# Designing a minibinder against a Bacillaceae XRE family regulator

The binder covers a mixed surface on its target, a DNA-binding XRE family transcriptional regulator from Bacillaceae. Nonpolar side chains from the target's strands and helices lie alongside serine and threonine hydroxyls and several lysines. Every structure and binding outcome here is calculated, and none is measured.

Target sequence: MIKMELTNRELTRVLIAEQGKNLKEFAQHINISQTYLTQILNGNRHPSPTVANKIAKGLNQQIKDIFTIENFTNDNRLNKLQQGGVRIAERSN

Starting binder, 91 residues: SEEEEKEIVDILYSFAGEIAKNPEKFIEEEFADDPERGKRFIKRLRKEGLSAKEAVDLLAKESPDFKEMLKDFGISLEEFKEILEEVAKNQ

Here is the predicted structure of the unmutated complex.
Amino acid sequence: MIKMELTNRELTRVLIAEQGKNLKEFAQHINISQTYLTQILNGNRHPSPTVANKIAKGLNQQIKDIFTIENFTNDNRLNKLQQGGVRIAERSN
Amino acid sequence: SEEEEKEIVDILYSFAGEIAKNPEKFIEEEFADDPERGKRFIKRLRKEGLSAKEAVDLLAKESPDFKEMLKDFGISLEEFKEILEEVAKNQ
């Protein structure tokens, strides 16, 4: 199963707050339950691309800026090779 | 922006691959926040014998969020179904 993982949970919480909304208000704004949103923000649930896009759009961000693809299965060999190169470009500290 | 486009394409192909492998599990995950609706959708898939492409057609009509995602990714429903057909051939 494809899963979308938040790149930075704390930044995501800050972005919500910058909209002047608490988690309940933001969840209502993008039409998901607060429980579901909290599970995603805590890393306890990895949403589908559809829900990940709802969150990113609600923050006026692109899905790639908020989420990354993380696979847990053996059919992800190509994505792992590509991600290795991207992580090096992150200014490796 | 070519790299951004590649990342969106990777998401679309991975998503389509999961739909092709198991349409019912895909629907279950799409409606994770509304399980009763997901259950009704799955019952309809079974009763009508819908293919993966037909399930995607129905989902686009029934889920504004799925339709909006395709729009935000800059891809039509027909283009997504072409990806779905392509990945199904590679199964």

The starting binder meets this surface with helices 1, 2 and 5 and one loop. Each variant is compared with the baseline, the best design up to that point, and all changes are to the binder.

1. E18V, E29I and D33P replace three acids. Glu18 lies against target Met1 and Ile2 and hydrogen-bonds to the Ile2 backbone, Glu29 contacts Met1 and pairs with Arg45, and Asp33 hydrogen-bonds to Ser33 beside Tyr36. Computed binding goes down sharply, and the starting design remains the baseline. No reliable pose emerges. None of the replacement side chains can hydrogen-bond, a plausible cost, though their separate effects are unknown.

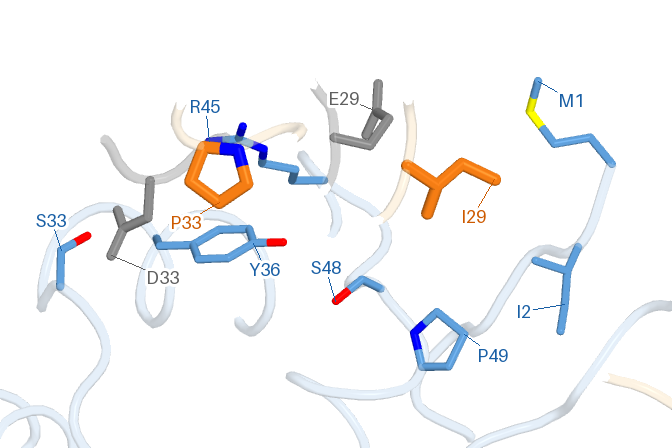
E29I and D33P near target Met1, Ser33, Tyr36 and Arg45, with old side chains gray, new ones orange and target residues blue. Each close-up shows one of several predicted models, with close polar atoms joined by dashes; the description keeps to bonds found in a majority of the models.

2. V9E and D10Y alter helix 1, where Val9 has no steady partner and Asp10 only grazes target Ile69 and Gln82. The variant outperforms in silico and becomes the baseline. Tyr10 rests against target Ile69, Phe72, Leu78 and Leu81 and hydrogen-bonds to Asp75. Glu9 reaches target Arg87, and binder Glu7 gains contacts with Thr68 and Phe72. An aromatic ring probably suits this nonpolar patch better than a carboxylate, although Glu9 may also contribute.

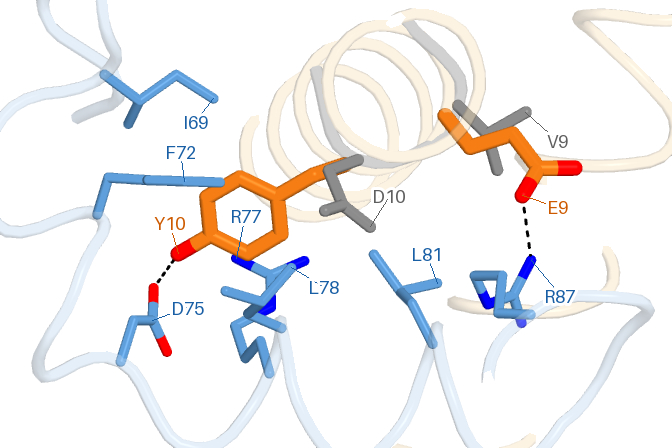
D10Y and V9E with target Ile69, Phe72, Leu78, Leu81 and Arg87, the old binder superposed on the new pose.

3. Y13V and S14T act on Tyr13, which contacts target Leu81, and Ser14, which contacts Ile2. Predicted affinity is essentially unchanged, so the baseline stays. Val13 has no steady partner, while Thr14 still meets Ile2. The ring at position 13 appears dispensable.

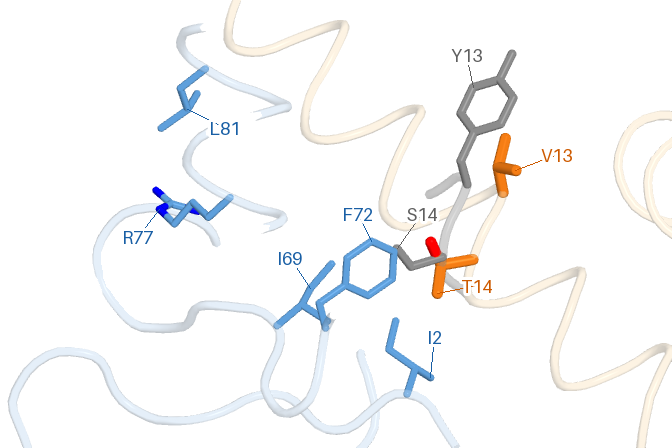
Y13V and S14T near target Ile2, Ile69 and Leu81.

4. E7D shortens a residue that hydrogen-bonds to target Thr68 and touches Phe72. E30I replaces one that hydrogen-bonds to target Ser48 and Thr50. Predicted affinity decreases greatly, and neither change is kept. The binder has no dependable placement. Isoleucine cannot satisfy the two hydroxyls, a likely cost, but the shorter reach of Asp7 could matter too.

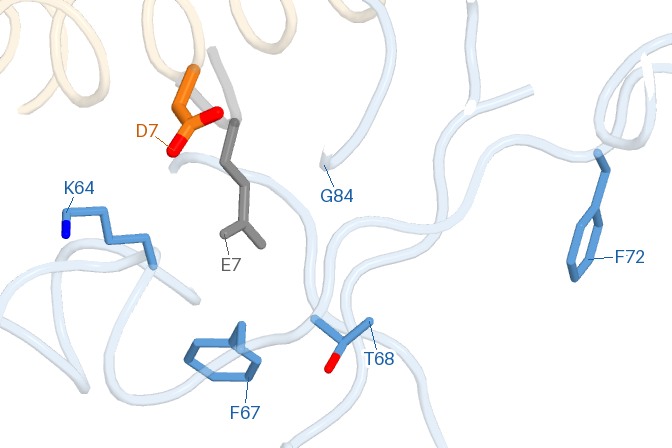
E7D near target Lys64, Thr68 and Phe72.

5. E30D shortens the partner of target Ser48 and Thr50, and E68A removes the acid paired with target Lys57. This variant underperforms in silico and is set aside. Asp30 keeps both hydrogen bonds, while Ala68 merely brushes target Asn53. Binder Asp33 gains target Ile32, but Met69 loses Pro49. The shorter acid may shift the binder, or the missing salt bridge may count.

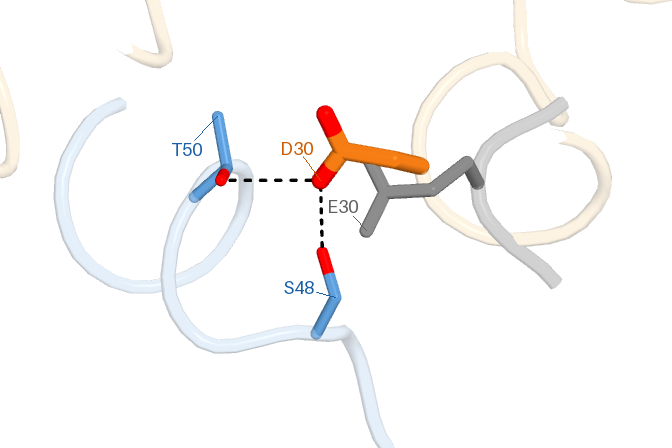
E30D with target Ser48 and Thr50.

6. E18D and E30R change the glutamate against target Met1 and Ile2 and the one bonded to Ser48 and Thr50. Computed binding goes down steeply, leaving the baseline in place. The modelled pose is too uncertain to read. Arginine is a bulky hydrogen-bond donor replacing an acceptor, and aspartate offers less chain to lay against Ile2, so either could be responsible.

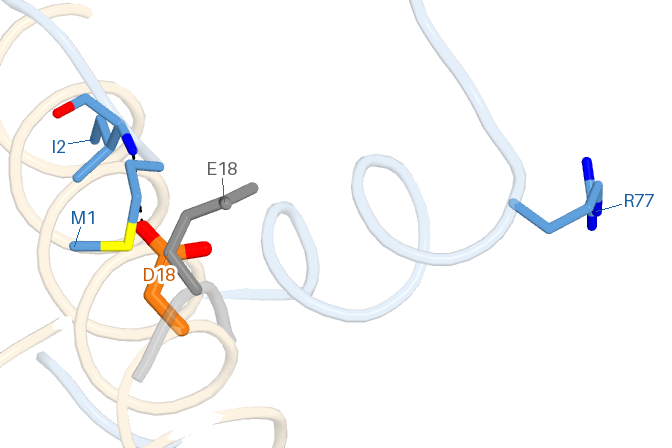
E18D near target Met1, Ile2 and Arg77.

7. I11L, Y13L and F26Y come together. Ile11 contacts target Met4, Pro49 and Ile69, Tyr13 contacts Leu81, and Phe26 has no steady partner. Predicted affinity increases, and all three are carried forward. Leu11 retains Ile69, Leu13 meets target Gln82, and Tyr26 settles against Pro49. Binder Phe15 gains Met4 and binder Val87 gains Leu81, while Glu7 loses Thr68 and both Glu7 and Tyr10 lose Phe72. Aromatic rings stack well on proline, but the gain may reflect the whole rearrangement.

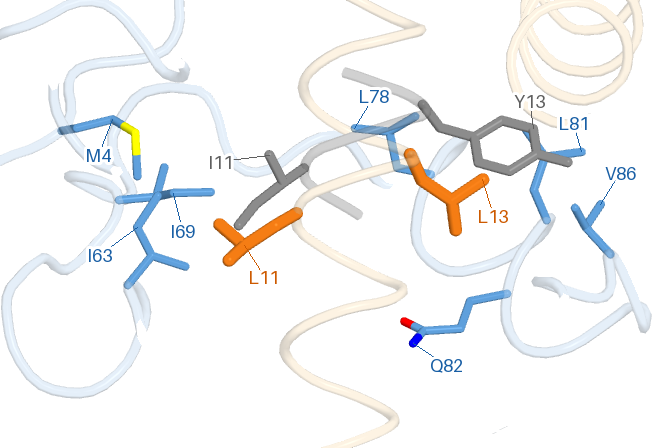
I11L and Y13L near target Met4, Ile69, Leu81 and Gln82.

8. E9Q, E18Q and F66S affect Glu9, now against target Ile88, Glu18, against Met1 and Ile2, and Phe66, which skims Thr50. Computed binding goes down, and the changes are dropped. Gln9 loses its contact, Gln18 keeps both partners and hydrogen-bonds to the Ile2 backbone, and Ser66 still skims Thr50. These modest differences explain little. Losing two negative charges, or a ring that may support the binder's fold, could contribute.

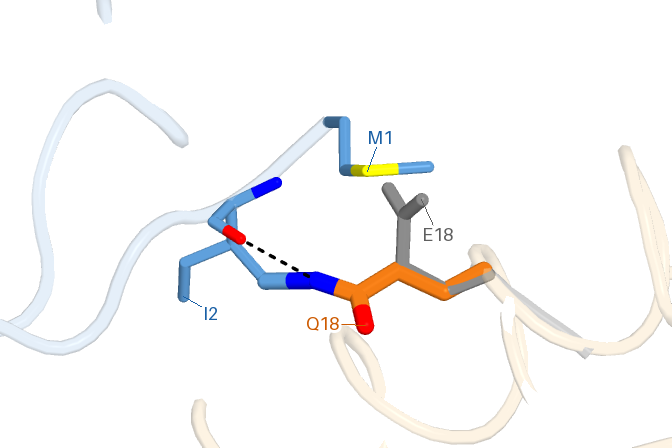
E18Q with target Met1 and Ile2, the old binder superposed on the new pose.

9. E5R reverses a charge with no steady target partner, and Y26N replaces the ring on target Pro49. The variant underperforms in silico by a wide margin and is discarded. Arg5 forms a salt bridge with target Glu90 but sits close to Arg87, and Asn26 makes no steady contact. Binder Leu11 picks up Met4 and Pro49, while Phe15 loses Met4 and Glu18 loses Ile2. Charge repulsion and the missing ring are both plausible causes.

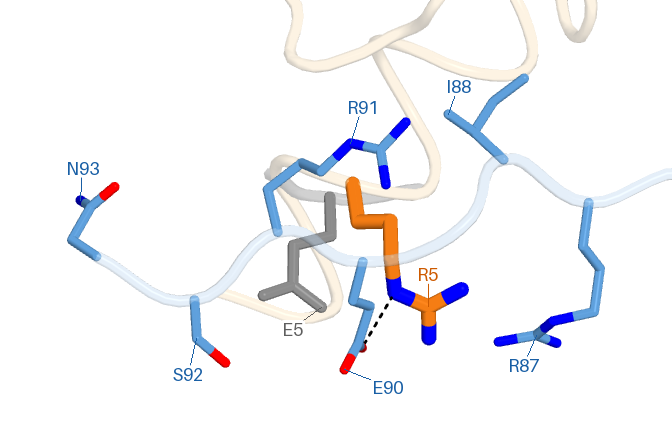
E5R near target Arg87 and Glu90.

10. K6R changes a residue whose backbone hydrogen-bonds to target Gln82, and L11K changes the leucine on target Ile69. Predicted affinity decreases, so the baseline holds. Arg6 keeps the bond and also leans on Gln82. Lys11 still touches Ile69, but binder Glu7 loses Lys64 and Phe15 loses Met4. A charge among nonpolar side chains is the likelier problem.

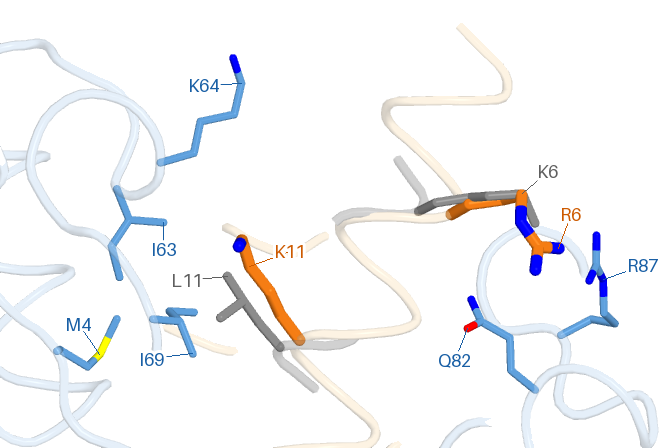
L11K and K6R near target Met4, Ile63, Ile69 and Gln82.

11. S14L enlarges the serine touching target Ile2, and F73L shrinks the phenylalanine on target Ile63. Computed binding goes up, making this the new baseline. Leu14 spans target Ile2, Ile69 and Leu78, whereas Leu73 has no steady contact. Leucine probably fills nonpolar space that serine and threonine cannot reach, though neither change is tested alone.

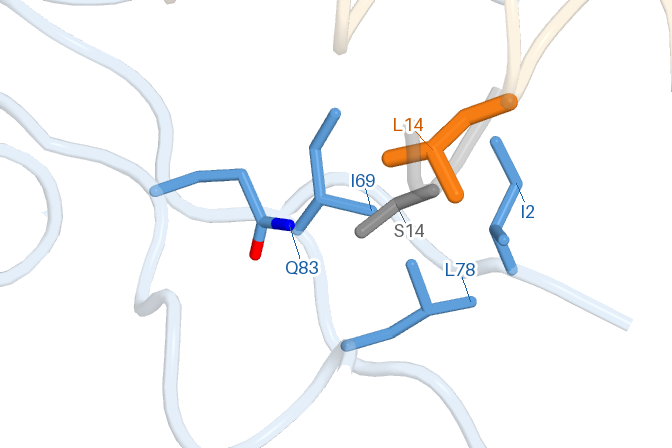
S14L with target Ile2, Ile69 and Leu78.

12. K25F replaces the lysine against target Met1, and M69N the methionine against target Pro49 and Asn53. Predicted affinity decreases markedly, and both are rejected. No trustworthy pose is found. A short amide may be unable to cover Pro49 as methionine does, or the rigid ring may fit poorly beside Met1.

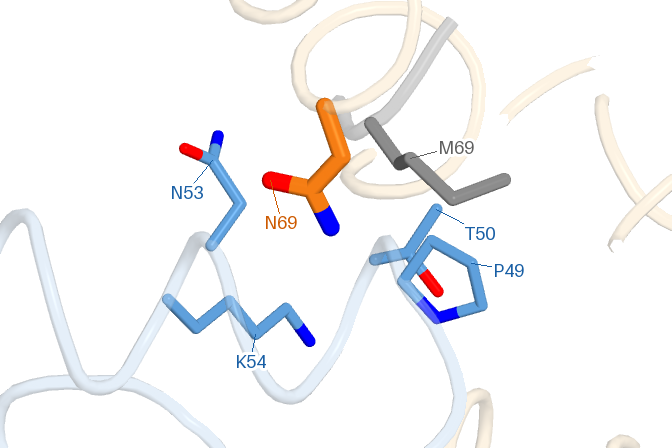
M69N near target Pro49, Thr50, Asn53 and Lys54.

13. Y10D, L14D and E30Q alter Tyr10, on target Leu78 and Leu81, Leu14, on Ile2, Ile69 and Leu78, and Glu30, bonded to Thr50. The variant underperforms heavily in silico and goes no further. Its placement is uncertain. Two carboxylates facing a nonpolar patch would be costly to strip of water, and neutralizing Glu30 may add to the loss.

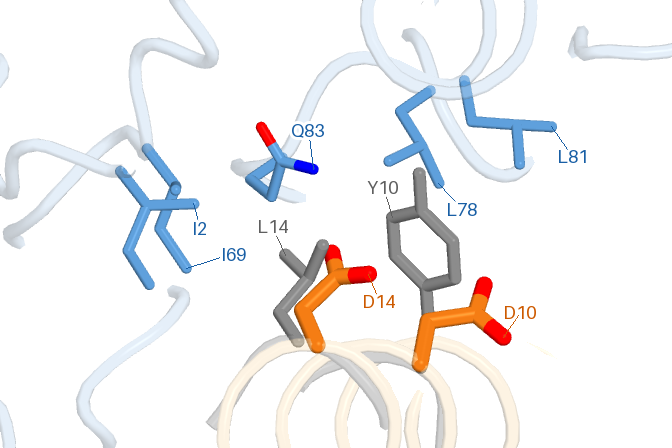
L14D and Y10D near target Ile2, Ile69, Leu78 and Leu81, the variant superposed on the earlier design's pose.

14. A20V changes a residue with no steady target contact, and E29S trims the glutamate against target Met1. Computed binding stays about level, and the baseline is retained. Val20 also lacks a partner, while Ser29 only brushes target Tyr36, Pro47 and Ser48. The contact between Glu29 and Met1 seems to contribute little.

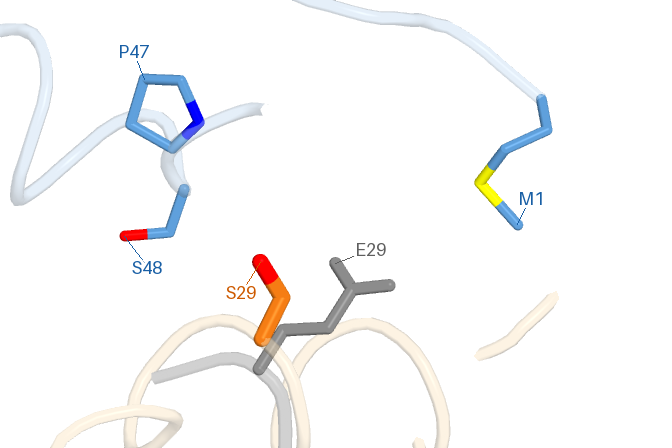
E29S near target Met1, Pro47 and Ser48.

15. E29S again trims the residue on target Met1, this time with E68K, which reverses the acid paired with target Lys57. The variant performs comparably in silico and is not adopted. Ser29 and Lys68 make only glancing contacts. Binder Asp72 also loses its salt bridge to Lys57, while the Lys6 backbone bonds to target Gln82. Pairing with Lys57 thus looks optional, which points tentatively to E30D as the cost in variant 5.

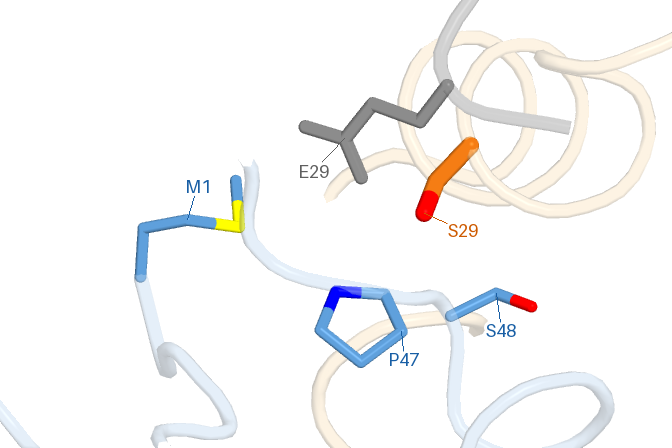
E29S with target Met1, Pro47 and Ser48 alongside.

16. E4H replaces the glutamate against target Lys64, and F66Y adds a hydroxyl to the ring skimming Thr50. Predicted affinity decreases, and the baseline stands. His4 touches and hydrogen-bonds to Lys64, and Tyr66 remains marginal. Binder Glu30 trades packing on Thr50 for a bond to its backbone, while Leu14 and Glu18 gain contacts. The contacts do not explain the drop, though losing an acid near lysine may matter.

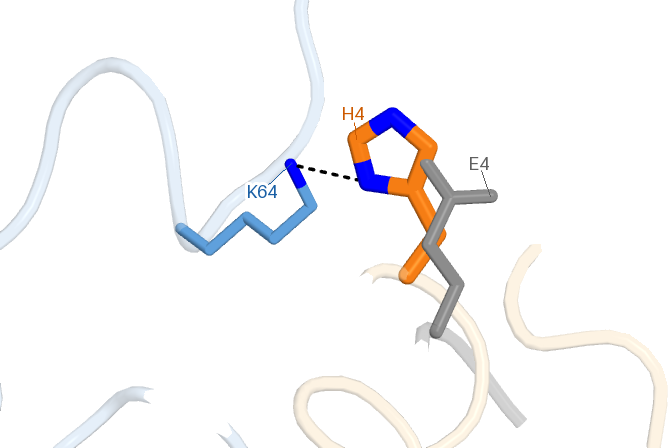
E4H with target Lys64.

The best design overall is variant 11, carrying V9E, D10Y, I11L, Y13L, S14L, F26Y and F73L. Its predicted binding is far better than that of the starting binder, and its interface is modelled with confidence.

Final sequence: SEEEEKEIEYLLLLFAGEIAKNPEKYIEEEFADDPERGKRFIKRLRKEGLSAKEAVDLLAKESPDFKEMLKDLGISLEEFKEILEEVAKNQ

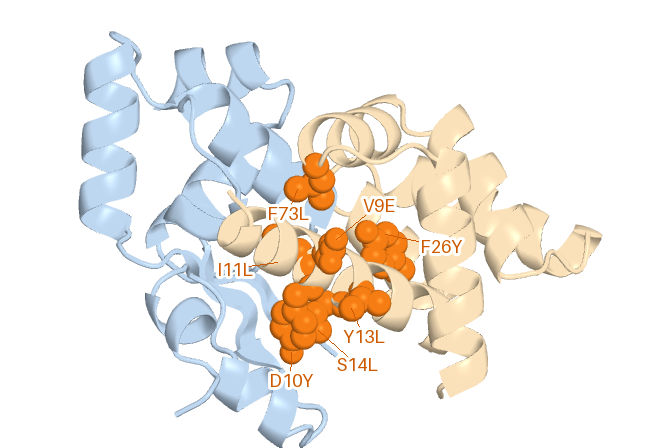
The whole final complex, with the target pale blue, the binder pale orange and side chains that differ from the start as orange spheres.

The predictions favor a nonpolar face on binder helix 1. Tyr10, Leu11, Leu14 and Phe15 together cover target Ile2, Met4, Ile63, Ile69, Leu78 and Leu81, and charges at 10, 11 or 14 are best avoided. Around target Pro49, they favor an aromatic ring at binder position 26 and methionine at 69 over short amides.

Among polar contacts, the predictions favor keeping binder Glu30 at target Thr50 and Glu18 at the Ile2 backbone. Every variant that changes either underperforms in silico, although each carries other changes too. Thinner evidence supports keeping binder Glu4, Lys25, Asp33 and Phe66, and avoiding a positive charge near target Arg87. Binder positions 13, 20, 29 and 68 appear tolerant, and the computed results suggest that this target rewards nonpolar coverage more than salt bridges to Lys57.